# Side-chain requirements of a minibinder for a THIF-type fold protein

The site on this target, a THIF-type NAD/FAD binding fold domain-containing protein from Neognathae, poses a problem of mixed chemistry. Leucine, valine and phenylalanine side chains are spread over helices, strands and loops, and a binder must cover them while accommodating the charged groups between them. All structures and outcomes are computed rather than measured, with each effect resting on a score for the predicted interface.

Target sequence: RQRSAGEGGGNSEMIKAELLTLTECFCHRLRASRVLLVGMKGLGAEVAKNLILAGVKGLTMLDHQQVSAEDTRAQFLIPAGSLGRNRAEASLERAQNLNPMVDVKADAESVESKPEEFFTQFDAVRAAGGEKGRRRRGLLTYS

Starting binder, with 63 residues and three helices: GAFLSKEEYRKLIPILREALEIFREEGDPEGERTARNALAFAEASLKVEWIPVEEFVDLVLNQ

Folding the sequences together gives this model.
């Protein structure tokens, strides 16, 4: 009698409760996170969208380059007529509109110009510049 | 934190998928949306590499 939960629901309900708890813990940690995203080409826009829709606390989009003609076709956060604007700044309005609860910022400086304390405010960094964010030389600059 | 290794995301994804189904079965649209967005984030994170901030700072500053 006590060996089996006659309905069978006891173990299933405990497993479901554990899954929901793990999911909420993960989501809570996401919502508490501040993220630095370096590079706002097409891959960068995709990463920004996923972070913003997931509801991170804040996202800083860092990119010192200007919108190219290719970007106007390939980067969905950049409005028409943005050619020559800073790429992060051009992306800001559409990015903010994806989820207004996220603190979205644009920063037009280069990553190399930032002092070390700039980076301490973030929980995670992703470089999405260049080919699918694989500017290994720029990110993996060893002496 | 929420920025994990790819192996950890691979383990997390089936958990998020099951949670999404549970929220849908229970008629919890806020839970469903939350799980759906978390799942999309985890799946996208298999395509990128998150760099711990300390490692990134070392890479940028140690030239």

Each mutant is built from and compared with the incumbent, the best design so far. Mutations always refer to the binder and carry forward only when a mutant becomes the incumbent.

## 1. G1S/F41L/V48I

G1S/F41L/V48I is far inferior to the starting design by the score. Binder F41, in helix 2, originally lies against target F26, L30 and L51, and a smaller leucine may underfill this patch. The mutant cannot be placed reliably on the target, however, so the cause is uncertain.

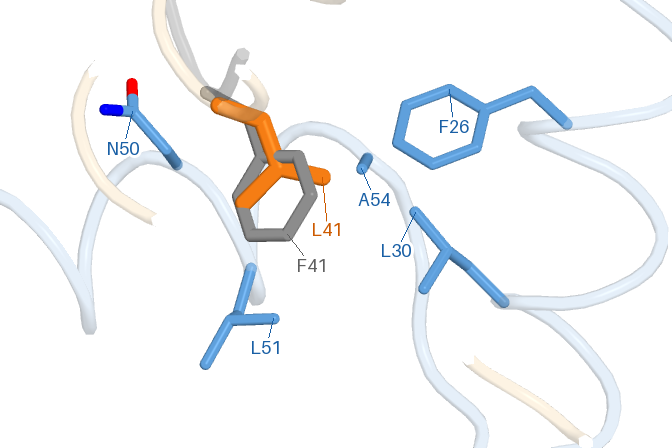
F41L is shown near target F26, L30 and L51, with the old side chain gray, the new one orange and target residues blue. The close-ups each come from a single predicted structure, whose polar contacts are dashed; the discussion ignores those that don't recur across predictions.

## 2. A44Q/W50Y

A44Q/W50Y is superior by the score and becomes the incumbent. Where A44 in binder helix 2 only grazes target N50, glutamine packs against target V47 and N50 and hydrogen-bonds to N50 and the E46 backbone. Binder loop residue Y50 keeps most of the tryptophan's contacts. The new amide bonds plausibly supply the gain, although neither mutation is tested alone.

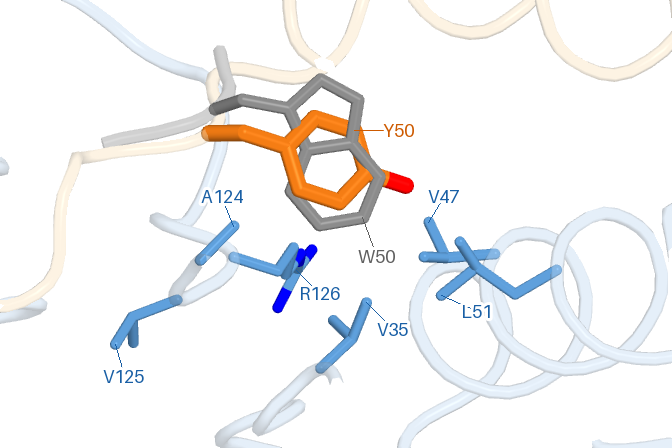
W50Y is shown with target V35, L51, A124 and R126.

## 3. E49D/V53P

With E49D/V53P, the design is superior by the score, and both mutations carry forward. Proline in binder helix 3 retains target F119, F122 and D123, exchanging A124 for V125. Binder loop position 49 loses its backbone hydrogen bond to target A127, and binder L61 leaves target E116. These contacts do not explain the gain; proline may stiffen the beginning of the helix.

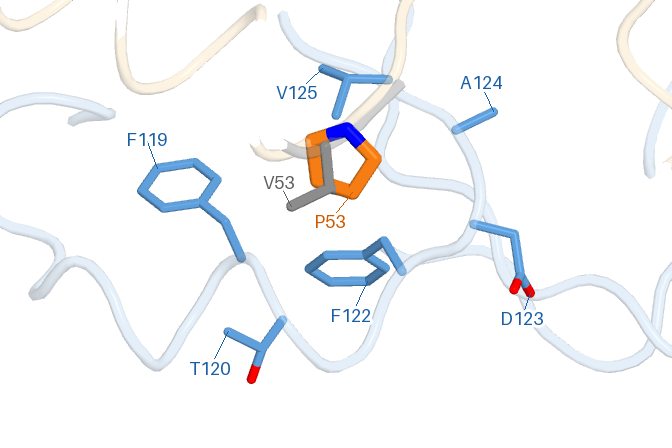
V53P is shown with target F119, F122, D123 and V125.

## 4. L16F/V57S/N62V

By the score, L16F/V57S/N62V is far inferior. Phenylalanine in binder helix 1 reaches target F26 as well as T23, and the binder shifts position. Serine in helix 3 gives up the valine's packing on target E116 and F119, while binder V62 makes little contact. Crowding at one helix or lost nonpolar cover at the other could be responsible.

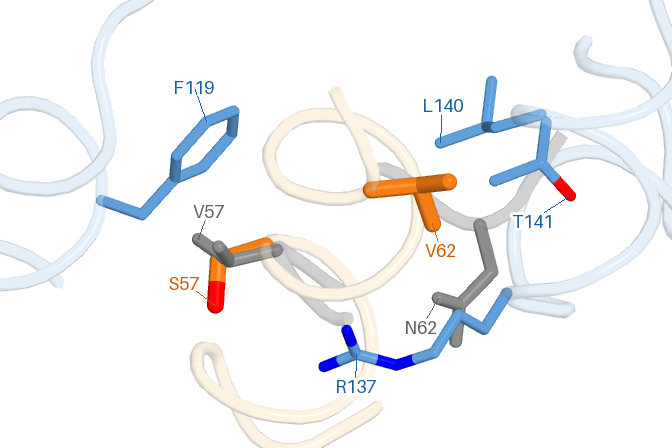
N62V and V57S are shown near target F119, R137 and L140, with the old binder laid onto the new pose.

## 5. F41Y/Q44S/Y50R

F41Y/Q44S/Y50R scores as inferior by a wide margin. No dependable arrangement emerges, so any explanation rests on the old contacts. Serine is probably too short to replace binder Q44's bonds to target E46 and N50, and the other mutations bring a hydroxyl and a charge toward nonpolar target L51.

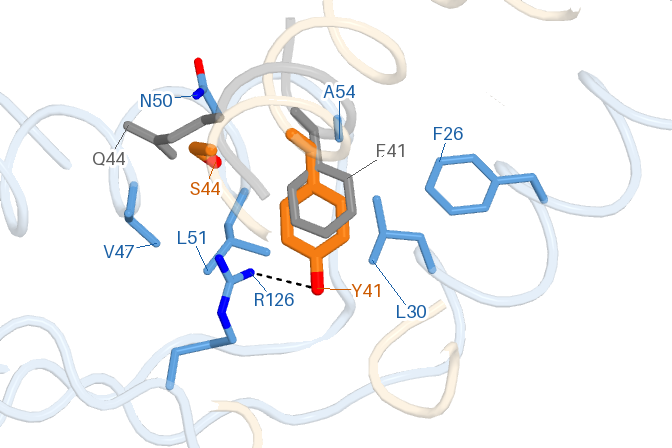
F41Y and Q44S are shown with target F26, L30, V47, N50 and L51.

## 6. A19L/D49N/L61F

The score ranks A19L/D49N/L61F as far inferior. In binder helix 1, leucine trades the alanine's contact with target T23 for target K16, L19 and L20, while binder A2 loses target F26, R29 and L30. Binder F61 gains target E116 and F119, and binder N49 changes little. Added bulk may unseat the binder's N-terminus.

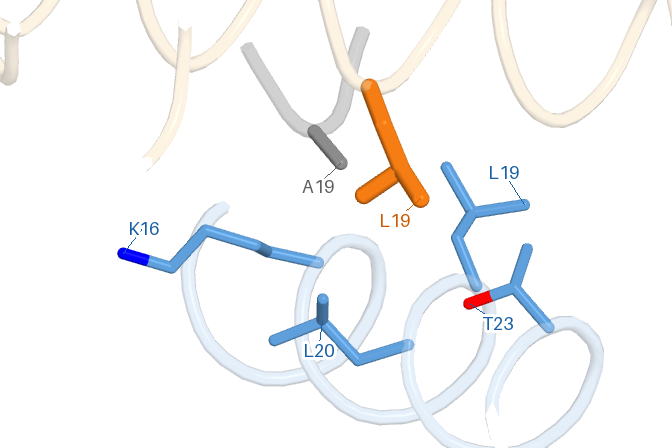
A19L is shown with target K16, L19, L20 and T23.

## 7. G1S/F23Y/I51Y

G1S/F23Y/I51Y proves superior by the score and replaces the incumbent. Y23 in binder helix 1 keeps its ring against target L20 and adds a hydrogen bond to target E24, a plausible but unisolated source of the gain. Binder loop residue Y51 preserves the backbone bond to target V125, whereas binder S1 loses the glycine's bond to target R29. Binder I22 also gains target L19.

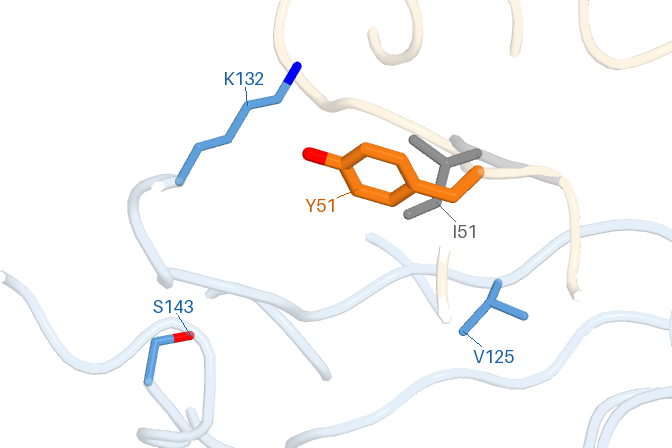
I51Y is shown with target V125, K132 and S143.

## 8. V48K/N62Q

V48K/N62Q is inferior by the score. Binder loop position 48 contacts target R126 as either residue, and position 62 remains marginal. The contacts give no clear cause, although lysine beside arginine may introduce charge repulsion.

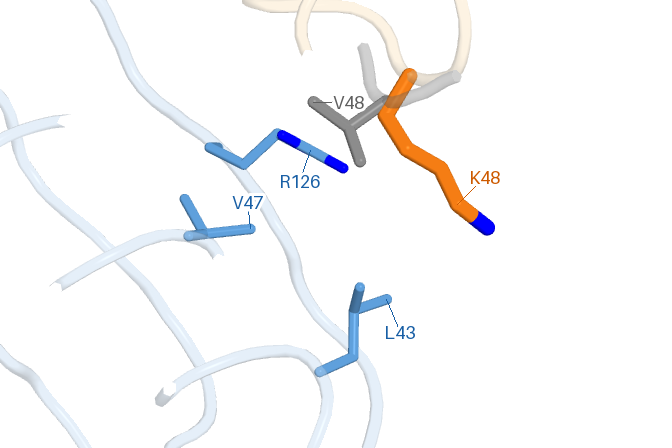
V48K is shown with target L43, V47 and R126.

## 9. Q44A/P53V

Restoring two starting residues with Q44A/P53V gives an inferior score. Alanine cannot make the glutamine's hydrogen bonds to target E46 and N50, while valine retains all the proline's partners. Binder L4 also leaves target F26. The result supports keeping binder Q44 and P53 without separating their contributions.

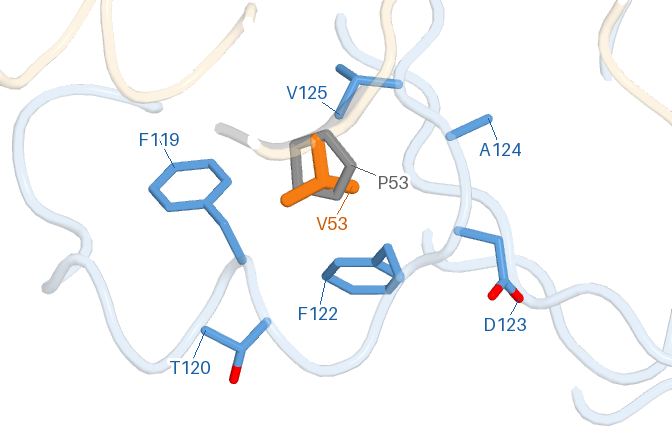
P53V is shown with target F119, F122, D123 and A124.

## 10. Y23D/F41Y

The Y23D/F41Y mutant is inferior to the incumbent by the score. Aspartate forms a salt bridge with target R1 but abandons target L20 and E24. Binder Y41 still meets target F26, L30 and L51, now bringing a hydroxyl to a nonpolar patch. Either the lost ring or the cost of burying that hydroxyl may outweigh the new ion pair.

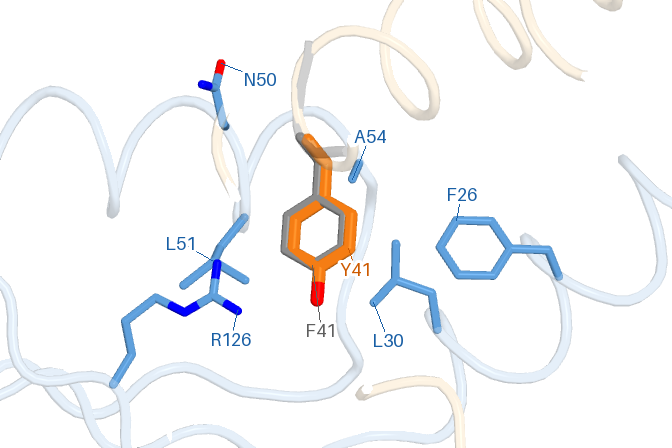
F41Y is shown with target F26, L30 and L51.

## 11. L16A/E25F

L16A/E25F is greatly inferior by the score. Both positions lie in binder helix 1. Alanine scarcely reaches target T23, the phenylalanine finds no stable partner, and binder I22 loses target L19. The mutant appears to remove useful nonpolar bulk and add it where the target cannot cover it.

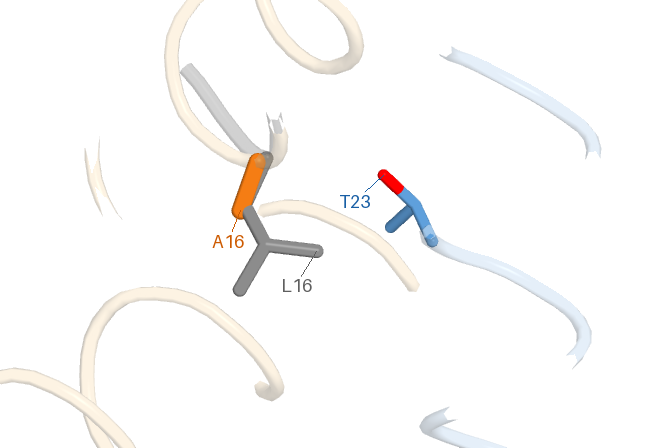
L16A is shown with target T23.

## 12. A19R/V57A

For A19R/V57A, the score is inferior. Arginine contacts target L20 and T23, but binder I22 and Y23 both lose L20, suggesting that the long side chain displaces its neighbours. Alanine in helix 3 keeps target F119 but loses E116. A new hydrogen bond from binder S45 to target R126 apparently fails to compensate.

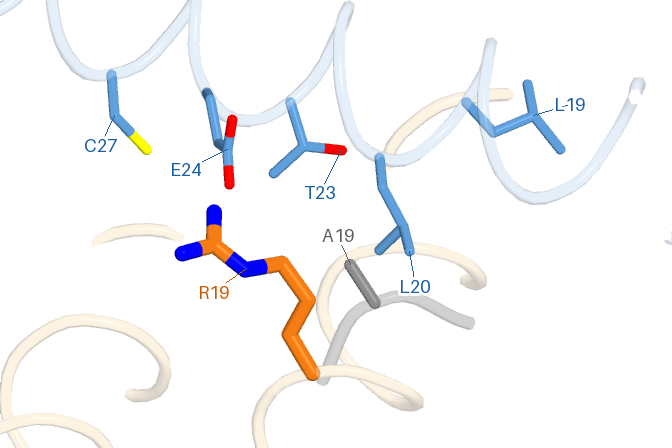
A19R is shown with target L19, L20 and T23.

## 13. A38Y/Q63Y

A38Y/Q63Y ranks as far inferior by the score. In binder helix 2, tyrosine extends the alanine's contact with target F26 to C27, L30 and A54, and hydrogen-bonds to target R31. The binder's terminal Y63 adds a backbone bond to target R136. Yet binder A2 loses target F26, R29 and L30, so the ring at 38 may gain its contacts by disrupting existing packing.

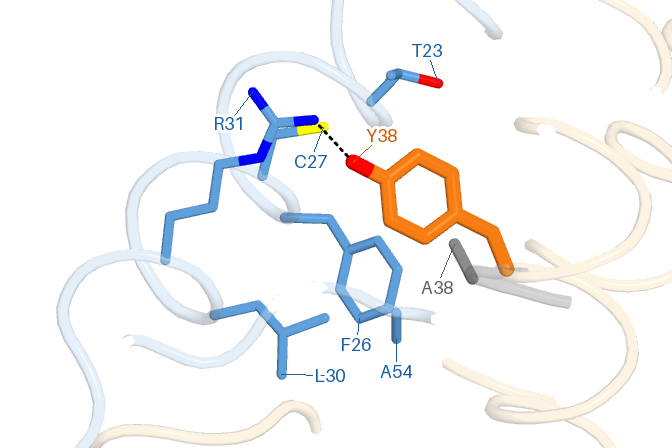
A38Y is shown with target F26, C27, L30, R31 and A54.

## 14. L16K/Y51F/L59E

Judged by the score, L16K/Y51F/L59E is far inferior. Charged residues replace two helical leucines and largely forfeit their packing on target T23 and L139, and binder A2 again detaches. Binder F51 keeps the backbone bond to target V125 and gains target L139, making the leucine replacements the likelier cause.

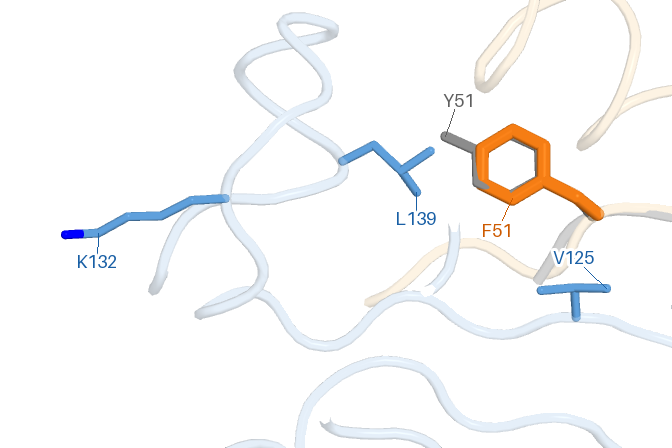
Y51F is shown with target V125, K132 and L139.

## 15. N37W/F56W

N37W/F56W yields a design inferior by the score. Tryptophan in binder helix 2 gains target A54 but loses the asparagine's hydrogen bond to the target L53 backbone. In helix 3, binder W56 adds target V38 to V111, F119, V125 and A127, while binder L4 leaves target F26. The lost bond or crowding may offset the wider packing.

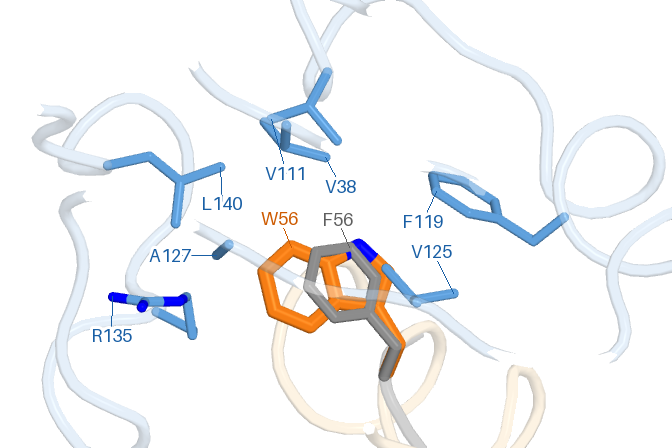
F56W is shown with target V38, V111, F119, V125 and A127.

## 16. Y23R/Y50F

Y23R/Y50F is about level by the score, and the incumbent stays. Arginine still rests on target L20 but lacks the hydrogen bond to target E24. Binder F50 adds target V35, V47 and L51 to its partners. A polar loss and a packing gain may cancel, or both mutations may be nearly neutral.

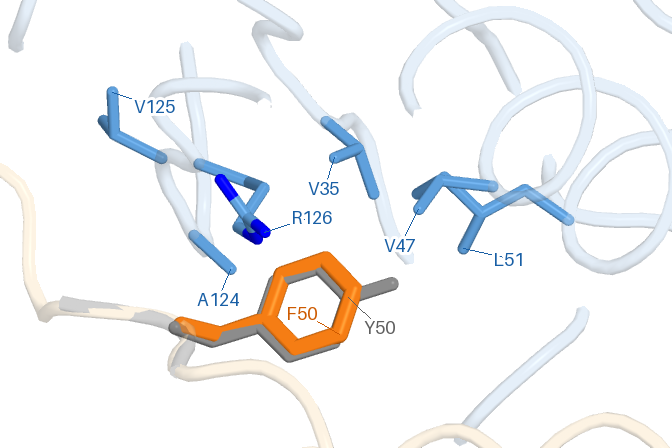
Y50F is shown with target V35, V47, L51, A124 and R126.

## Final design and site preferences

The best design is mutant 7, which carries G1S/F23Y/A44Q/E49D/W50Y/I51Y/V53P relative to the start. It is far superior to the starting design by the score, and its interface is predicted with confidence.

Final sequence: SAFLSKEEYRKLIPILREALEIYREEGDPEGERTARNALAFAEQSLKVDYYPPEEFVDLVLNQ

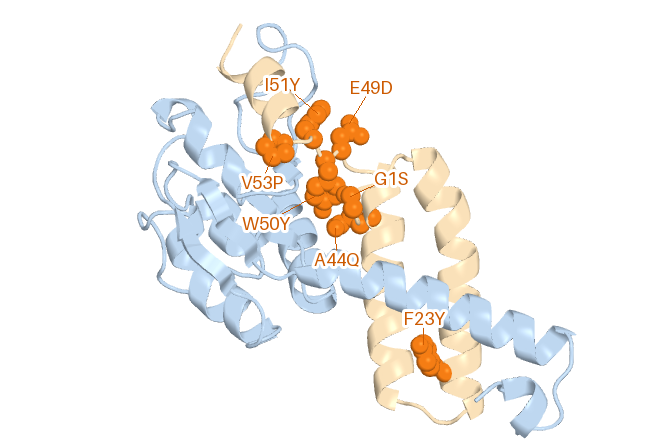
The final complex is shown with the target pale blue, the binder pale orange and side chains that differ from the start as orange spheres.

Because mutations come in groups, preferences at single positions remain inferences. The predictions favor broad, closely fitted nonpolar contact: binder F41 on target F26, L30 and L51, binder L16 on target T23, and binder P53, F56, V57 and L59 over the region around target F119 and L139. Alanine suits binder positions 19 and 38, where space seems limited, and binder A2 is best left seated on target F26, R29 and L30.

Around this packing, the predictions favor neutral hydrogen-bonding side chains: binder Q44 for target E46 and N50, binder N37 for the target L53 backbone and, less certainly, binder Y23 for target E24. In the binder loop, position 50 suits tyrosine or perhaps phenylalanine, while position 51 pairs with target V125 through its backbone with every side chain tried.

The predictions disfavor enlarging the interface alanines, shrinking or charging the packed leucines and valines, and replacing binder F41 with leucine or tyrosine. Extra contacts alone do not promise stronger predicted binding, particularly when they come at the expense of existing ones.